Sequence edits in a minibinder against a DUF4180 domain-containing protein

The target, a DUF4180 domain-containing protein from Bacteroidota, or possibly one domain of it: MGDLYNQDFDSVVIHEKNIIPHFFDLKTGIAGEILQKFAQYRLPLVVIGDFSKYKSGSLEAFILESNKGRHINFRTSIAEALRQ

The starting binder, a 64-residue minibinder: MRLVLIIENEKGIKVAYILDDKGNIYKLEADDSYDILMAVLELPVENFGGVRKEEYEKLKEYLQ

Here is the predicted structure of the unmutated complex.
Amino acid sequence: MGDLYNQDFDSVVIHEKNIIPHFFDLKTGIAGEILQKFAQYRLPLVVIGDFSKYKSGSLEAFILESNKGRHINFRTSIAEALRQ
Amino acid sequence: MRLVLIIENEKGIKVAYILDDKGNIYKLEADDSYDILMAVLELPVENFGGVRKEEYEKLKEYLQ
């Protein structure tokens, strides 16, 4: 039985195409559930992709507000994500 | 910095590559994105398999 508290991860990086398909449909609650888990483990999440295509008010606001913190970040490249 | 990179291979299988700060690379496979995210959170890295040379070269392409 593993306990990730002992593994010292700095962050998880995933491309948007590899995340759960309805993650960006905020009304499903899927994003909230995943982020709550990452917060419980104190493990930041970085999603890589092209986010300029998300023009809806709530999703765009979620991305902008998320990028002000370090819990979840939306970046355009892995190189950008590694610079922190 | 320890990095976990999650990608999808040619067969549609989700793969997490775990790169530690000592230069070691481990991998974990799962059938879908939720399972791989939960596995990364829950499993100790010593249960993960090693990475083949061909896979390491492909991983470097994602790091460019």

The site on the target includes a strand running from Ser11 to His15, the loop from Gln7 to Asp10 before it, and Asn18 to Ile20 after it. Nearby helices contribute Glu33, Ile34, Lys37, Phe38, Tyr41, Ile78 and Leu82, and a further loop supplies Leu43. All structures are models, and whether an edit strengthens, weakens or maintains binding is decided by calculation, not measurement.

Each variant is compared with the parent, the best design up to that point, and edited residues always belong to the binder. The first parent is the starting binder, which the model cannot place on the target with confidence.

Lys14 to Leu, in the binder's second strand, comes out far ahead in the prediction. The binder now has a defined position, with Leu14 resting against target Asn18. Replacing a flexible, charged side chain with a compact hydrophobic one may help this edge of the interface close, though one contact hardly explains so large an effect. This variant becomes the parent.

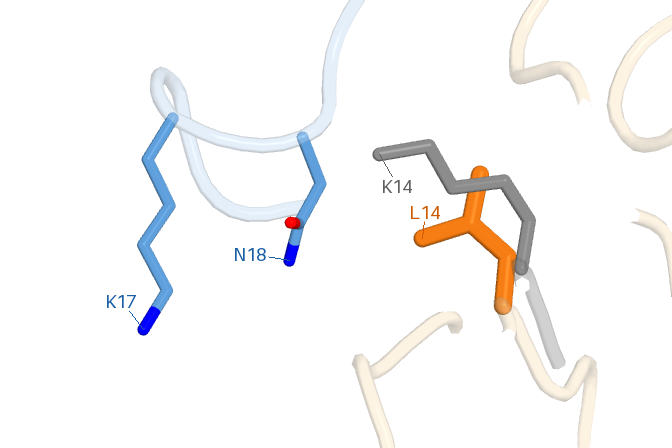
Lys14 to Leu near target Lys17 and Asn18, with the old side chain in gray, the new one in orange and target residues in blue. Dashes in these pictures mark polar contacts in a single prediction; the discussion ignores those that don't recur across predictions.

Leu5 to Ile in the first strand, with Leu63 to Ile in the second helix, ranks about level with the parent. Position 5 loosens its packing on target Val13 and Ile78, while position 63 goes from grazing target Ile78 and Leu82 to packing against them. The changes may offset each other, and neither is kept.

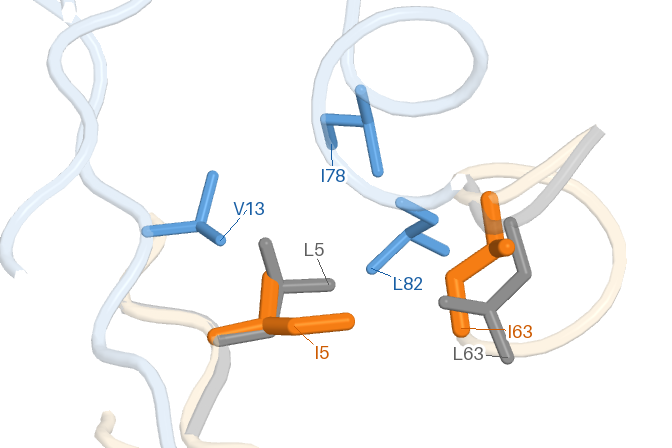
Leu63 to Ile and Leu5 to Ile beside target Val13, Ile78 and Leu82.

Leu3 to Ala and Glu8 to Asn, both in the first strand, are together disfavored by the calculation. Leu3 lies against target Ser11 and Leu82, which the short alanine scarcely reaches. Position 8 only brushes target Asn18 either way, so lost packing at position 3 is the likelier cause. The parent stays.

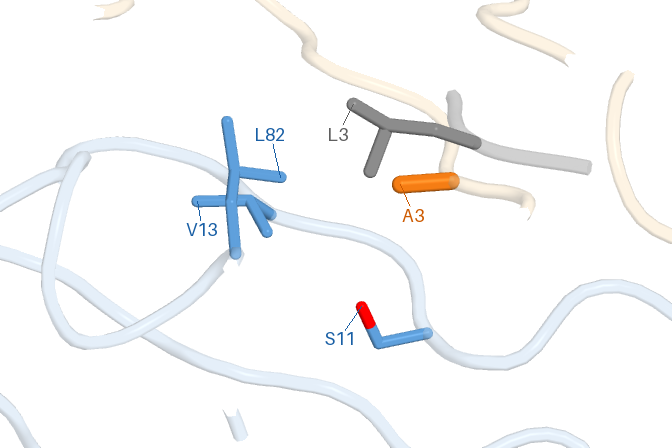
Leu3 to Ala beside target Ser11, Val13 and Leu82.

Arg2 to Lys in the first strand, with Glu42 to Arg in the first helix, leaves the ranking essentially unchanged. Lys2 retains a backbone hydrogen bond to target Asp10 but loses arginine's salt bridge and packing there, along with backbone pairing to target Ser11. Position 42 remains marginal near target Tyr41. A new hydrogen bond from binder Ser33 to the backbone of target Asn18 may compensate. The edits are not kept.

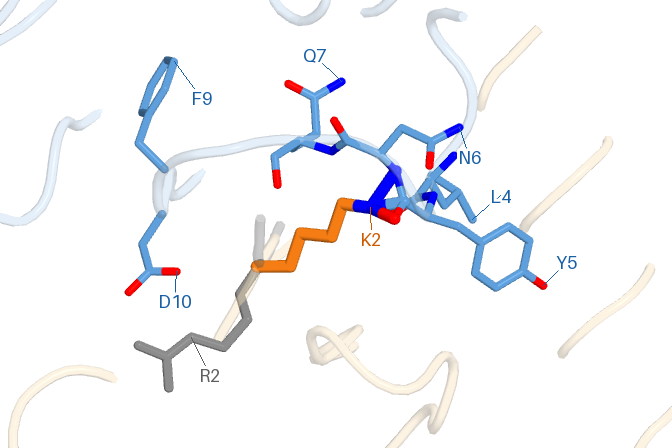
Arg2 to Lys beside the target stretch from Leu4 to Gln7, Phe9 and Asp10.

Leu3 to Arg with Ile6 to Val, both in the first strand, ranks lower. Arg3 still packs on target Leu82, hydrogen-bonds to its backbone and forms a salt bridge with target Asp10, although binder Arg2 loses its backbone bond to Asp10. The smaller Val6 keeps its pairing with target Val13 and its contact with Ile14 but no longer packs on Val12. That loss may outweigh the polar gains, and the pair is dropped.

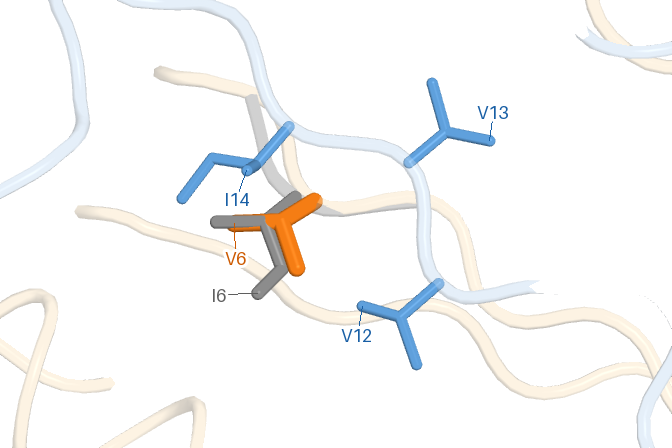
Ile6 to Val beside target Val12, Val13 and Ile14.

Phe48 to Trp in a loop, with Tyr62 to Glu in the second helix, is favored by the calculation. Phe48 has no lasting target contact, whereas the larger tryptophan ring reaches target Phe9. Binder Val4 and Ile18 also pack on Phe9, and binder Val40 gains a backbone hydrogen bond to target Gln7. Glu62 gives up tyrosine's contact with target Ile78. Burial of Phe9 is a plausible explanation, but the edits are not tested separately. Both enter the new parent.

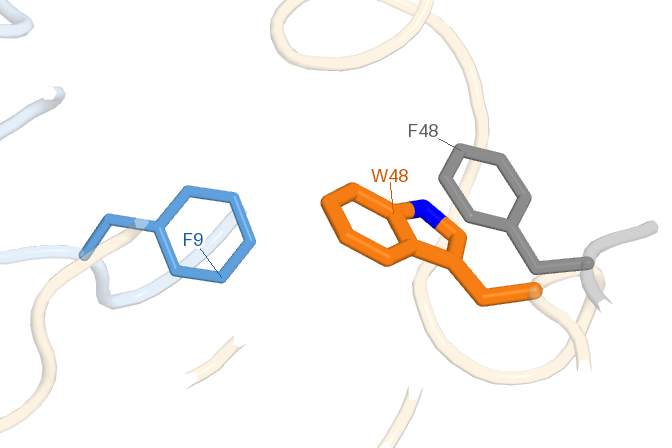
Phe48 to Trp beside target Phe9.

Leu19 to Ser, in the second strand, falls far behind in the prediction and is discarded. The model no longer places the binder reliably. Leu19 has no persistent target contact in this parent, so the interface does not explain the result; the leucine may instead support the binder's own fold.

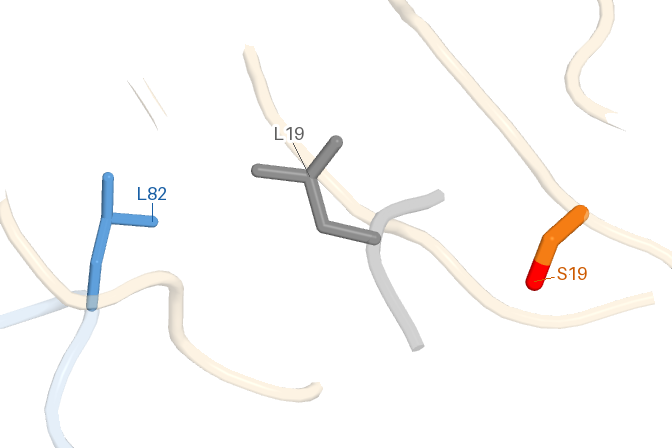
Leu19 to Ser near target Leu82, with the variant superimposed on the parent's pose.

Met1 to Phe at the N-terminus, with Leu41 to Val in the first helix, ranks below the parent. Phe1 sits more firmly on target Asp10, and Val41 touches the same target residues as leucine: Lys37, Phe38, Tyr41 and Leu43. Elsewhere, despite some added packing, binder Ser33 and Tyr34 leave target Ile20, and binder Trp48 leaves target Phe9. Valine, shorter and less suited to a helix, may seat this helix differently. Neither edit is retained.

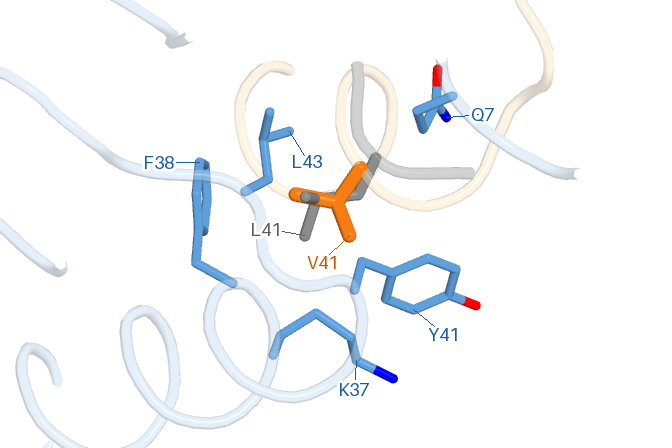
Leu41 to Val beside target Gln7, Lys37, Phe38, Tyr41 and Leu43.

Leu37 to Trp, in the first helix, is strongly disfavored by the calculation. Leucine packs on target Phe38, and tryptophan additionally reaches target Ile14, Ile19, Phe23, Ile34 and Leu45. However, binder Leu5 loses target Ile78, and binder Ser33 and Tyr34 lose target Ile20. The bulky ring probably wedges into this hydrophobic pocket at the expense of the surrounding fit. Leu37 stays.

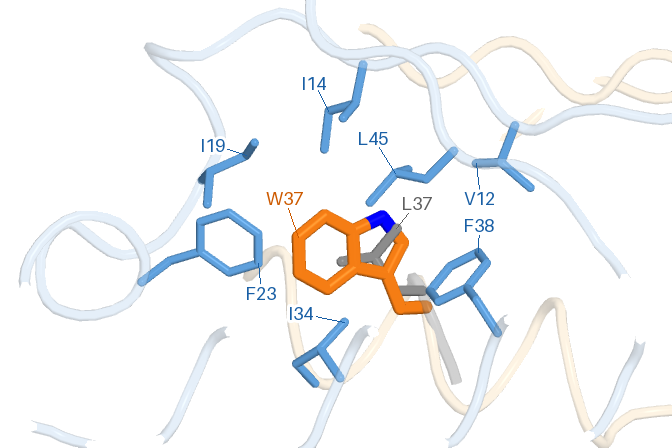
Leu37 to Trp among target Val12, Ile14, Ile19, Phe23, Ile34, Phe38 and Leu45.

Met1 to Gln with Ile6 to Met ranks far lower. Position 1 still only grazes target Asp10, and Met6 preserves isoleucine's contacts with target Val12, Val13 and Ile14. The losses are more distant: binder Val40 and Leu43 give up their backbone bonds to target Gln7, and binder Trp48 leaves target Phe9. Flexible methionine may brace the strand less well than branched isoleucine, though the local contacts do not show this. The parent is unchanged.

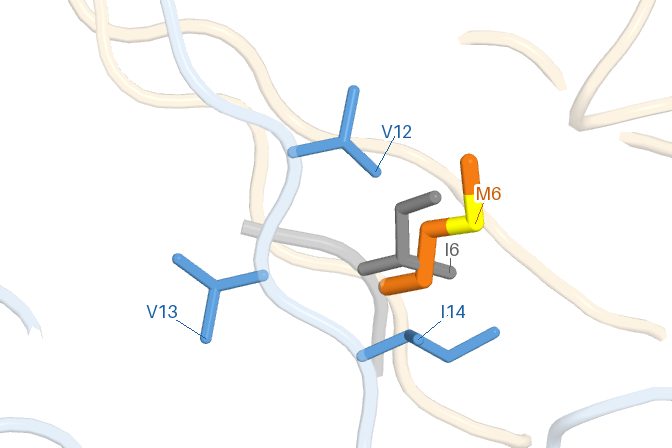
Ile6 to Met beside target Val12, Val13 and Ile14.

Arg2 to Lys, now alone and on the Trp48 parent, comes out behind in the prediction. Both side chains pack on target Phe9, and the backbone bonds to target Asp10 persist. The contacts therefore do not account for the difference from the parent, or from the earlier level result with Glu42 to Arg. Arg2 is retained.

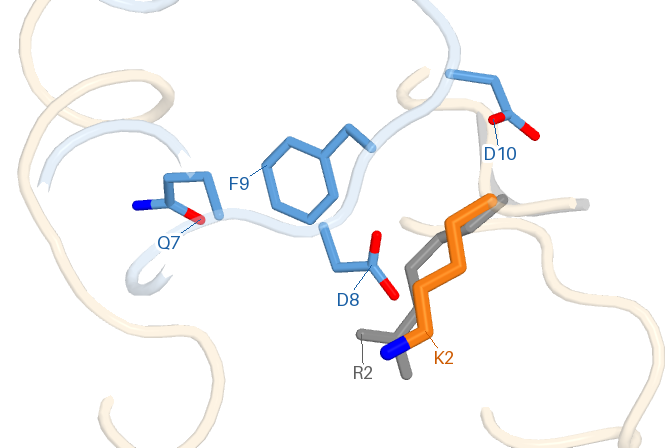
Arg2 to Lys beside target Gln7, Asp8, Phe9 and Asp10.

With Pro44 to Thr, in the loop after the first helix, the design ranks much lower. Proline lightly touches target Gln7, while threonine packs on target Leu43 as the whole binder shifts. Binder Glu8 gains a hydrogen bond to target Asn18, but binder Val40 loses its bond to target Gln7, and Ser33 and Tyr34 leave target Ile20. Proline's rigidity probably holds the loop in shape, and it stays.

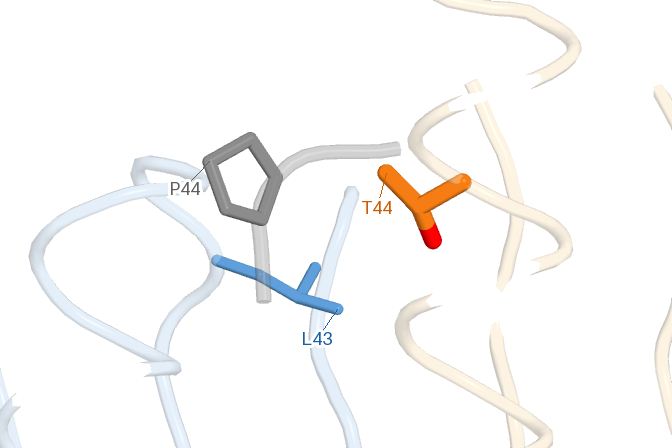
Pro44 to Thr beside target Leu43, with the parent binder superimposed on the variant's pose.

Leu3 to Arg, this time with Glu8 to Lys, comes out ahead in the prediction. Where leucine packs only on target Leu82, arginine also lies against target Ser11 and hydrogen-bonds to the Leu82 backbone. Its long stem and polar tip seem suited to this helix end. Lys8 only skims target Asn18, as glutamate does. Binder Met1 gains packing on target Asp10, while binder Ser33 and Tyr34 lose target Ile20. Because Arg3 ranks lower alongside Val6 on an earlier parent, it cannot take sole credit. Both edits are carried forward.

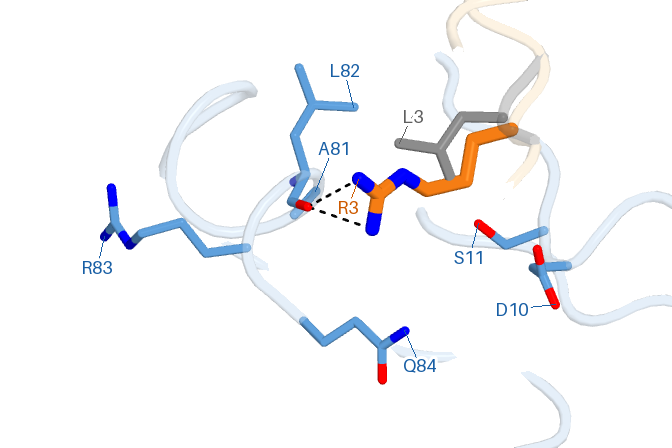
Leu3 to Arg beside target Asp10, Ser11 and Ala81 to Gln84.

Met1 to Pro with Leu5 to Tyr is disfavored by the calculation. Pro1 maintains contact with target Asp10, but Tyr5 keeps only target Val13 and loses Ile78. Binder Arg3 also loses its packing on target Ser11 and its bond to target Leu82. The aromatic ring may be too large for the space between the target's strand and helix. The pair is dropped.

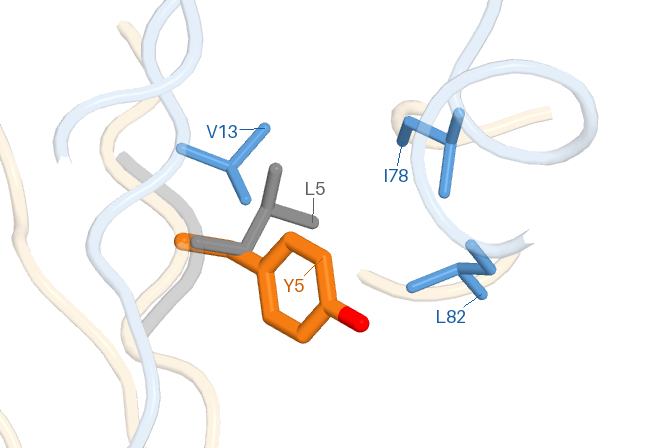
Leu5 to Tyr beside target Val13, Ile78 and Leu82.

Val4 to Ile in the first strand, with Leu63 to Phe, ranks far below the parent. Ile4 keeps valine's packing on target Phe9 and Val12 and its backbone pairing with Ser11 and Val13, while Phe63 packs on target Ile78. Yet binder Val40 loses target Gln7 and Phe9, and binder Arg3 loses target Ser11. Extra bulk at position 4 may crowd the cluster around Phe9, though Phe63 could contribute. Neither is kept.

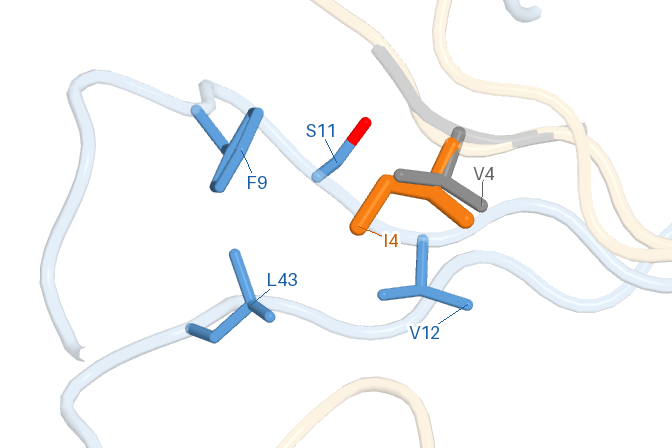
Val4 to Ile beside target Phe9, Ser11, Val12 and Leu43.

Leu41 to Pro with Leu63 to Phe comes out behind in the prediction. Pro41 retains the packing on target Lys37, Phe38, Tyr41 and Leu43 and adds a backbone bond to target Gln7. Phe63 makes no stable contact here, and binder Arg3 again loses target Ser11, although binder Leu37 and Glu42 gain some packing. Proline may strain the helix, but Phe63 is an equally possible cause. The parent stands.

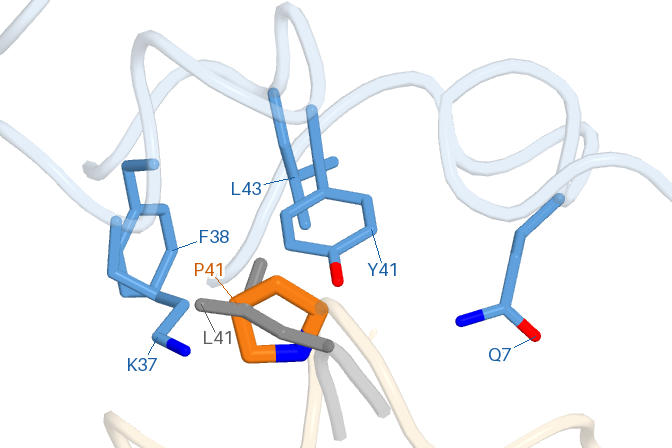
Leu41 to Pro beside target Gln7, Lys37, Phe38, Tyr41 and Leu43.

The best design carries Leu3 to Arg, Glu8 to Lys, Lys14 to Leu, Phe48 to Trp and Tyr62 to Glu. It ranks far above the start and has a confidently modelled interface. Its sequence is: MRRVLIIKNEKGILVAYILDDKGNIYKLEADDSYDILMAVLELPVENWGGVRKEEYEKLKEELQ

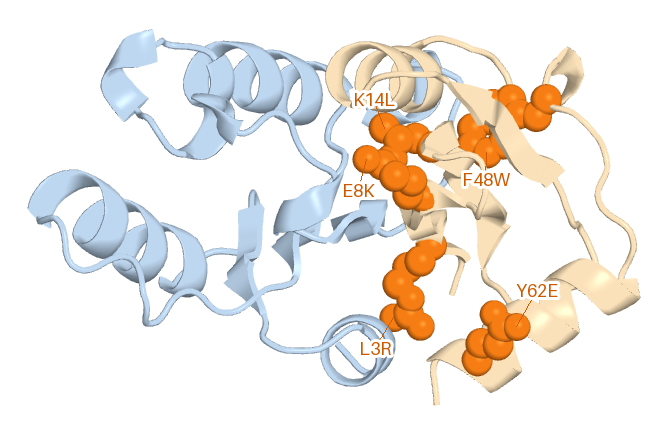
The final complex, with the target in pale blue, the binder in pale orange and side chains that differ from the start as orange spheres.

For this target, the predictions favor a binder strand that pairs with the backbone from Asp10 to Val13. Binder Val4, Leu5 and Ile6 supply closely fitted aliphatic side chains against target Val12, Val13, Ile14 and Ile78. Arginine is preferred at binder position 2 and, in the company of Lys8, at position 3 beside target Leu82. Leucine at binder position 14, against target Asn18, gives the clearest single predicted gain. Target Phe9 favors a hydrophobic enclosure that includes binder Val4, Ile18, Val40, Val45 and Trp48. The binder's first helix covers target Ile34, Lys37, Phe38 and Tyr41 with Leu37 and Leu41, flanked by a hydrogen bond from binder Tyr34 to target Glu33 and a salt bridge from binder Glu42 to target Lys37.

The calculations argue against tryptophan at binder position 37, serine at 19 and threonine in place of Pro44. Less certainly, since the edits come in pairs, they also disfavor alanine at 3, added bulk at 4, 5 or 63, and replacement of Ile6 or Leu41. Extra contacts at one position do not guarantee better predicted binding, particularly when the hold on target Gln7 and Phe9 loosens.